# Substitutions in a helical minibinder against HU-beta

Let us begin with a proline. It sat on a strand of our target, the bacterial DNA-binding protein HU-beta, and both helices of a 63-residue minibinder rested against it.

The target sequence: MKKGELIAEFAKRTEMSGAAAGDAVNTIIEIITERLKKGDTVGITGFGTFSVTKRAARKGRNPATGEVIKIAASKSPRFSAGATLKAAVNPTKKK

The starting binder: MSEGFMFKLLALITIEVAERAHRIFIDEPERENSPEQAAEIKREMNADVRETIAESQRVLDYF

This is the structural model for those sequences.
Amino acid sequence: MKKGELIAEFAKRTEMSGAAAGDAVNTIIEIITERLKKGDTVGITGFGTFSVTKRAARKGRNPATGEVIKIAASKSPRFSAGATLKAAVNPTKKK
Amino acid sequence: MSEGFMFKLLALITIEVAERAHRIFIDEPERENSPEQAAEIKREMNADVRETIAESQRVLDYF
Repeated sequence: MKKGELIAEFAKRTEMSGAAAGDAVNTIIEIITERLKKGDTVGITGFGTFSVTKRAARKGRNPATGEVIKIAASKSPRFSAGATLKAAVNPTKKK
Repeated sequence: MSEGFMFKLLALITIEVAERAHRIFIDEPERENSPEQAAEIKREMNADVRETIAESQRVLDYF
């Protein structure tokens, strides 16, 4: 299912125009993205948590020369699914 | 509204957020590091975001 199809279905279920539904979805994406840019977390109960993975500065090697180099700290987006979502997508036999 | 649809919508949102945040974060290594340092940092960041997107894509595909 593509983004446009999902937005259209969202609009239908909520009785919104397609344009209004698209704007709402895009605005949510922007809000969460901006919070992550600031290093905040965003939790959605029943779904999961958006966060930023931080990697510490460390030593690496220059592959061309073999010299030890310092690798600066970095940040990556991370999503951690909550227990409810994990259960929903894992068709577990009991136990 | 069914929970399956809401999970699909949230999974889509997660993928878009991950992609946008990644683009923001990936630009910084080149400004602050040598090309070799930036390439190593980007390799790790690309792996992290791929892992996040893969998890969300499984949700999207499941429902």

That proline was target P77, part of a largely nonpolar site that also included I29, F47, F50, F79, L85 and V89, with lysines and arginines around it. Every structure and effect on binding here came from computation, not experiment. Each mutant was made from, and compared with, the best design so far, initially the starting binder.

## L12I/F25W/V49A

The first mutant, L12I/F25W/V49A, was predicted to leave binding about the same. On binder helix 1, I12 kept target K3 and L6 and added M1, while W25 traded target K37 for L36. On helix 2, the small A49 only grazed target P77. Gains and losses may have cancelled, and the starting design stayed.

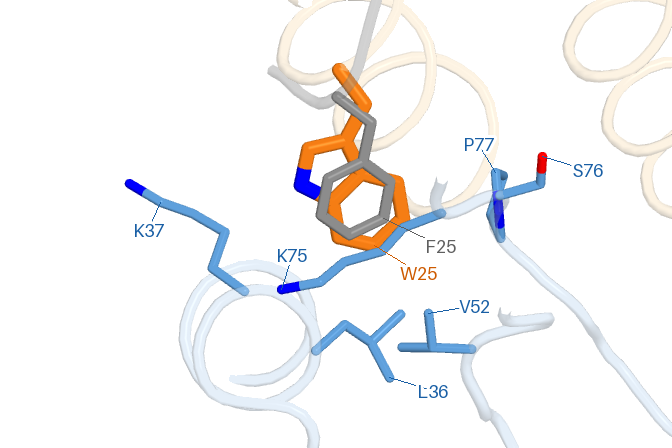
F25W beside target L36, K37 and P77, with the old side chain gray, the new one orange and target residues blue. Throughout, dashed lines are the polar contacts of just the one model drawn; the text follows the consensus of the predictions, so the two can differ.

## F25M/N33R/Y62A

F25M/N33R/Y62A was predicted to impair binding. Binder M25 lost target K37, R33 in the loop hardly reached the target, and A62 still touched target V89. Removing two aromatic rings may have thinned the packing, though neither was tested alone. The mutant was dropped.

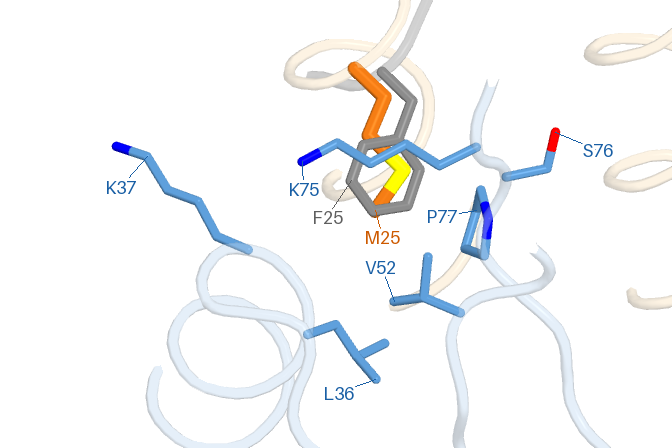
F25M near target K37, V52 and P77.

## V17H

For V17H, the predicted effect was negative. The valine on binder helix 1 had nestled among target I29, I32 and F50, whereas the mutant could not be placed reliably. A larger, more polar ring probably suited this hydrophobic patch poorly, and valine stayed.

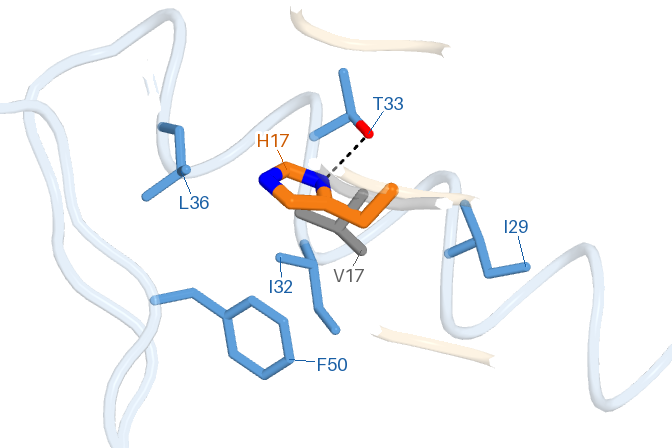
V17H among target I29, I32 and F50.

## S2Y

S2Y made no appreciable difference to predicted binding. Serine, at the start of binder helix 1, had only brushed target R13. Tyrosine lay against target G46 and hydrogen-bonded to the backbone of T45, while binder H22 lost target P77. New contacts need not bring a net gain, and S2Y was left behind.

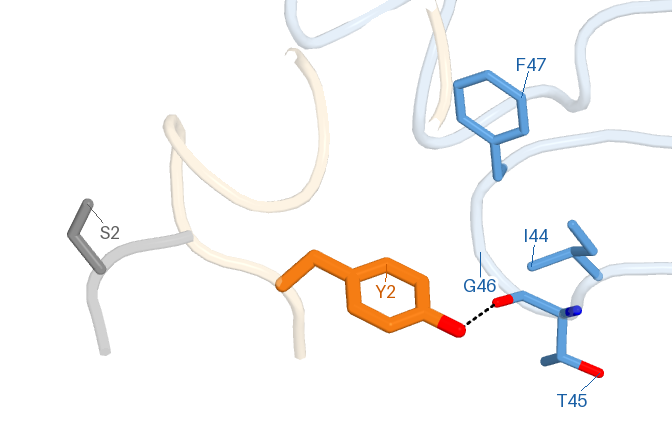
S2Y near target T45 and G46, with the old binder laid onto the new pose.

## V17L

The V17L mutant was less likely to bind, by the model. No dependable pose replaced valine's fit against target I29, I32 and F50. Leucine is nonpolar but, like histidine, larger than valine, which suggests that size or shape mattered here. Valine again remained.

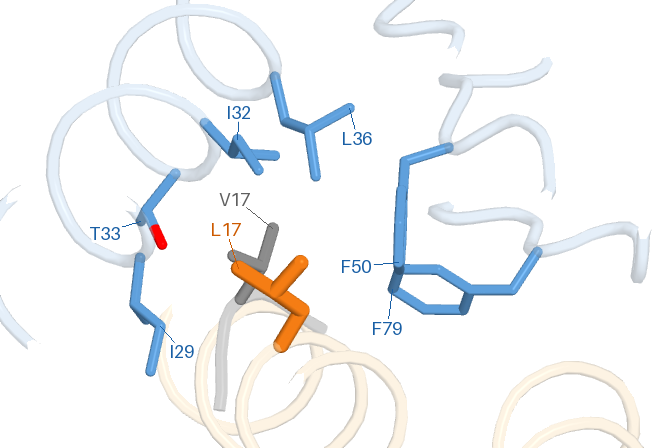
V17L facing target I29, I32 and F50.

## H22W/M45H/V59S

Together, H22W/M45H/V59S had a negative predicted effect and were discarded. The original binder residues had touched target P77, S74 and the L85/V89 pair, respectively. Crowding by tryptophan or lost hydrophobic contact at serine is plausible, but the mutant's pose was too uncertain to tell.

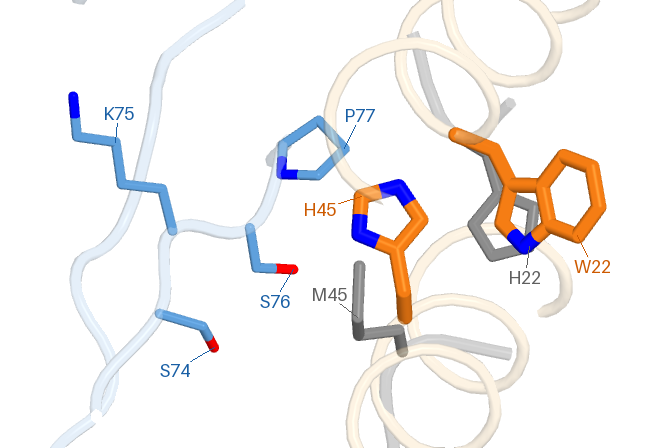
M45H and H22W along target S74 to P77.

## A18L/T52K/Y62F

With A18L/T52K/Y62F, predicted binding held level. Binder L18 reached beyond alanine's light touch on target P77 to R78 and F79, and F62 kept target V89. However, binder K52 gave up target F79 and put a positive charge near R78. Repulsion may have offset the added packing, and none was kept.

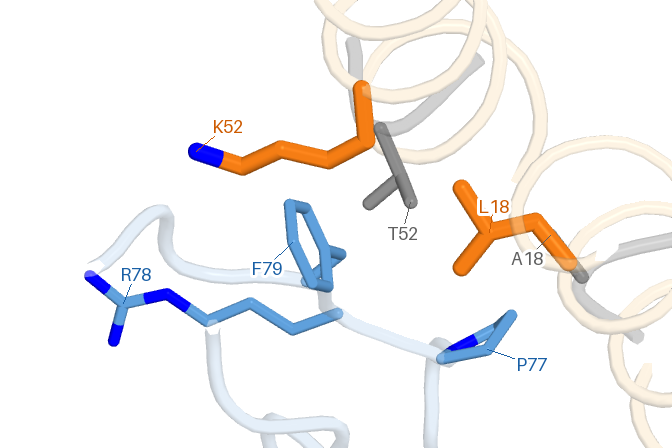
T52K and A18L beside target P77, R78 and F79.

## L12D/T14I/N33R

L12D/T14I/N33R was predicted to impair binding severely and was rejected. Binder L12 had lain against target K3 and L6, and T14 against target F50 and F79, while N33 was peripheral. Aspartate may have been costly to bury, or isoleucine may have crowded the rings. Without a trustworthy pose, the cause remained open.

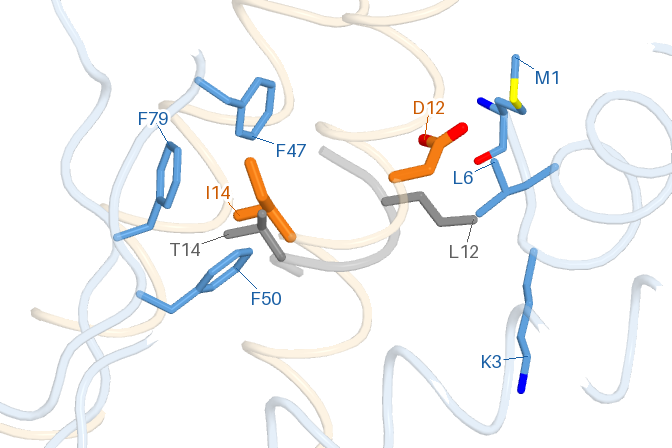
T14I and L12D with target K3, L6, F50 and F79.

## M45T

The predicted effect of M45T was neutral. Methionine on binder helix 2 had rested on target S74, whereas the shorter threonine merely skimmed S74 to S76. That packing apparently contributed little, though methionine stayed.

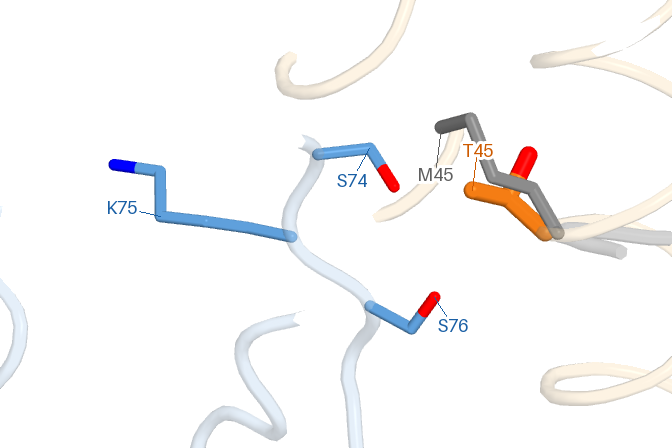
M45T next to target S74, K75 and S76.

## E40R

E40R left the design about as likely to bind, by the model. Glutamate on binder helix 2 had no lasting target contact, and arginine only grazed target R58 and R61. The position was perhaps too exposed for charge reversal to matter, and the starting design still stood.

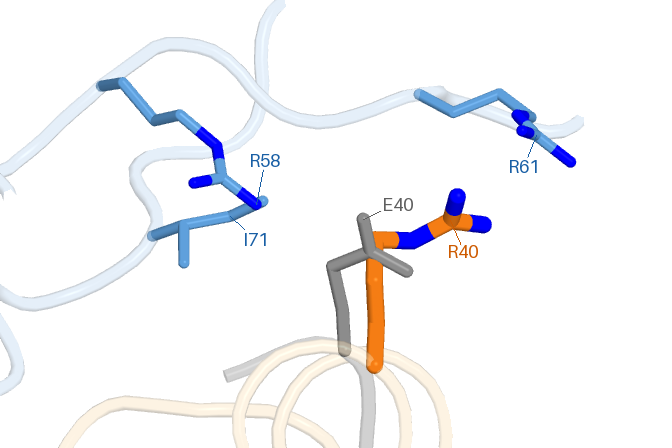
E40R near target R58, R61 and I71.

## E55F

E55F was predicted to improve binding. Glutamate on binder helix 2 had hydrogen-bonded to the backbone of target A81. Phenylalanine instead settled among target F79, A81, L85, K86 and V89. Covering this mostly hydrophobic patch was probably worth more than the lost bond. This mutant became the best design so far.

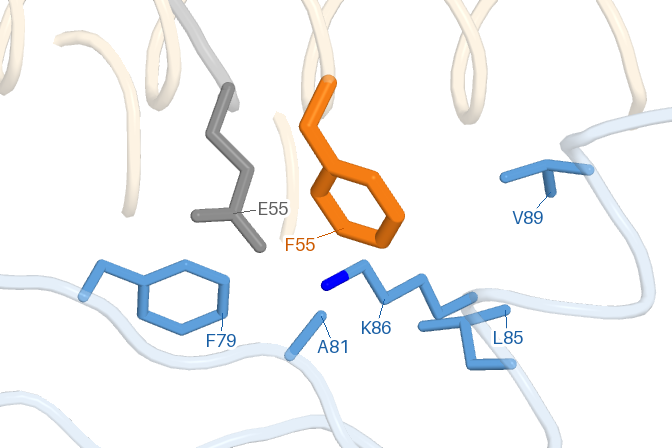
E55F among target F79, A81, L85 and V89.

## L12Q/E16D/I41A

Adding L12Q/E16D/I41A made the design more likely to bind, by the model. Binder Q12 kept target K3 and L6, while D16 kept target K3 and I29 and gained a salt bridge to K3. Binder A41 touched target A72, where isoleucine had touched S74. The shorter acid may have met the lysine better, but its share was not isolated. All three were carried forward.

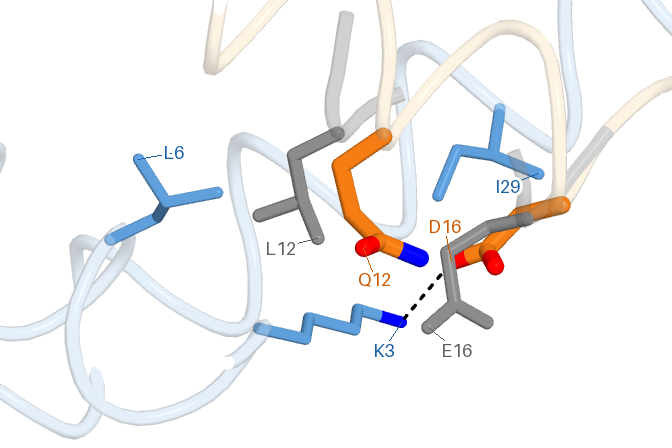
E16D and L12Q beside target K3, L6 and I29.

## P29L/T52I

For P29L/T52I, the predicted effect was strongly positive. Binder T52 had by now only skimmed target P77 and F79, but I52 pressed against P77, R78 and F79, as suits a larger, nonpolar side chain. Binder position 29 stayed marginal to the interface, although replacing proline could have steadied helix 1. Either substitution may have contributed, and both entered the best design so far.

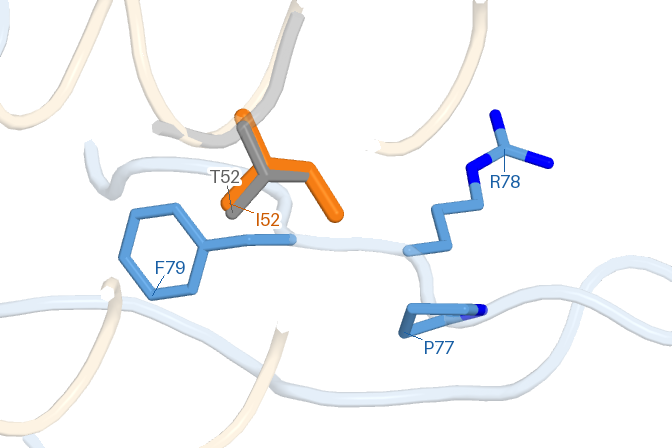
T52I against target P77, R78 and F79.

## Y62R

Y62R scarcely moved predicted binding and was not retained. Tyrosine at the end of binder helix 2 had covered target A88 and V89. Arginine instead hydrogen-bonded to the backbone of A88 and touched P91, so this edge seemed to accept either chemistry.

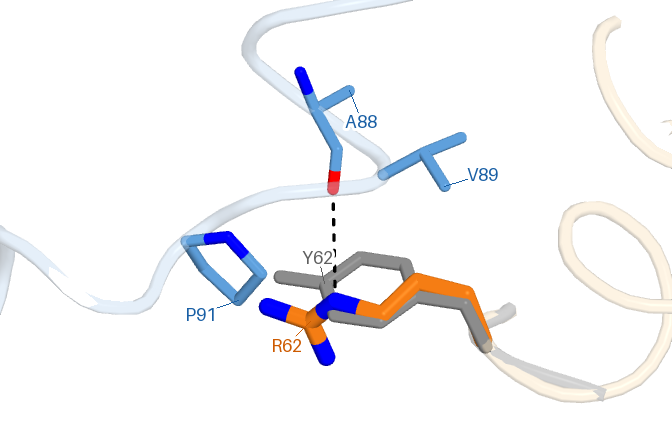
Y62R near target A88, V89 and P91.

## F5D/F25Y

The F5D/F25Y pair was predicted to impair binding. Binder F5 had spread across target L6, E9, F10 and R13. Aspartate exchanged that packing for a salt bridge to R13, close to the like charge of E9. Binder Y25 lost target K37 but hydrogen-bonded to the backbone of L36. Losing the F5 ring seemed the likelier cause, though unproven, and both phenylalanines stayed.

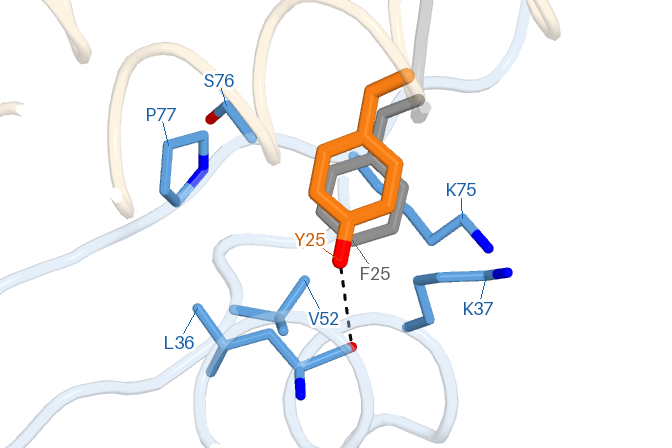
F25Y beside target L36, K37 and P77.

## E44N

E44N was predicted neither to improve nor to impair binding. Asparagine on binder helix 2 still touched target R55 but lacked glutamate's salt bridges to R55 and R58. Binder E40 picked up target R58, possibly compensating. Glutamate was retained.

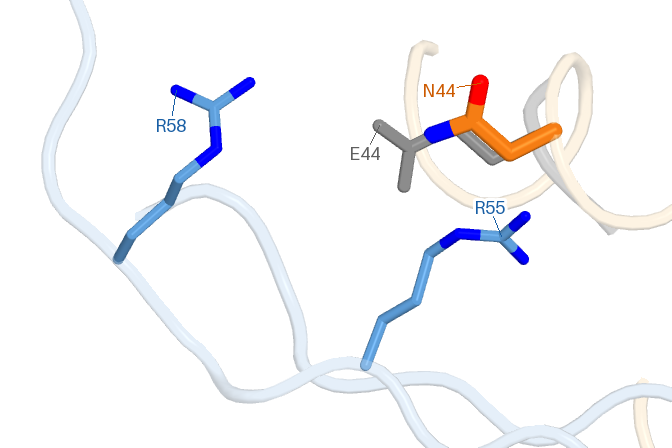
E44N facing target R55 and R58.

## A41T/Y62L/F63Y

With A41T/Y62L/F63Y, predicted binding was essentially unchanged. Binder T41 turned a glancing contact into packing against target A72 and S74, with a hydrogen bond to the A72 backbone. Binder L62 kept target A88 and V89, and position 63 remained peripheral. Elsewhere, binder E44 lost its salt bridge to target R55, perhaps offsetting the new contacts. None was adopted.

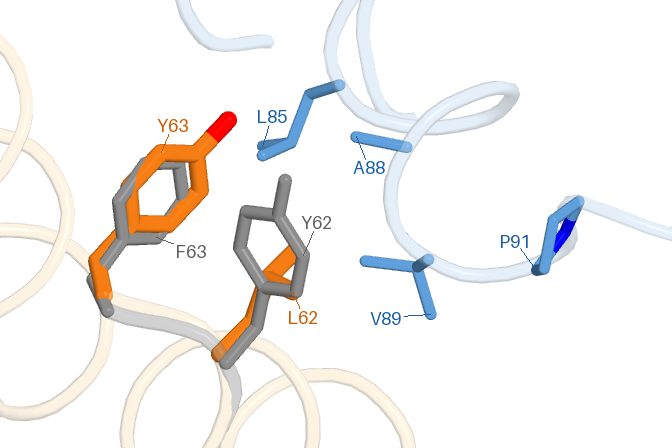
Y62L and F63Y near target L85, A88 and V89.

## The design with L12Q/E16D/P29L/I41A/T52I/E55F

The best design overall carried these six substitutions and was, by the model, far more likely to bind than the start, with a confidently predicted interface.

Its sequence: MSEGFMFKLLAQITIDVAERAHRIFIDELERENSPEQAAEAKREMNADVREIIAFSQRVLDYF

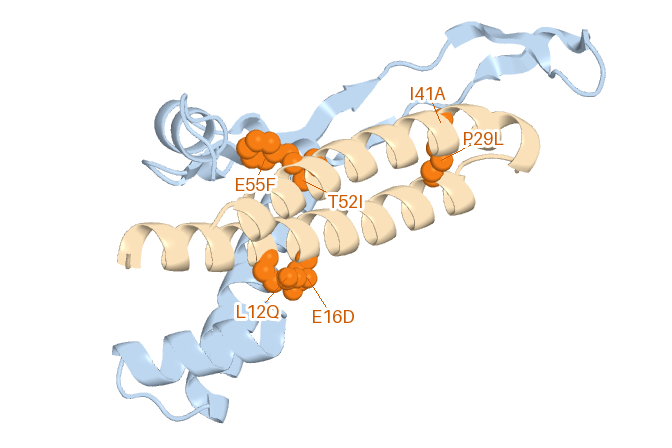
The whole final complex, with the target pale blue, the binder pale orange and side chains that differ from the start as orange spheres.

So what did HU-beta want from a binder? The predictions favored hydrophobic coverage from helix 2, most clearly phenylalanine at binder position 55 against target F79, L85 and V89. They also favored I52 over target P77 to F79, and D16 beside target K3, although each arrived with other substitutions.

On helix 1, they favored a compact valine at 17 against target I29, I32 and F50 and, less certainly, nonpolar aromatic rings at 5 and 25. Binder E44 and D48 paired with target arginines, though the charge at 44 appeared dispensable, and binder positions 2, 40, 45 and 62 each tolerated a change. The predictions argued against larger side chains at 17 and, from combined mutants only, for caution with aspartate at 5 or 12 and isoleucine at 14.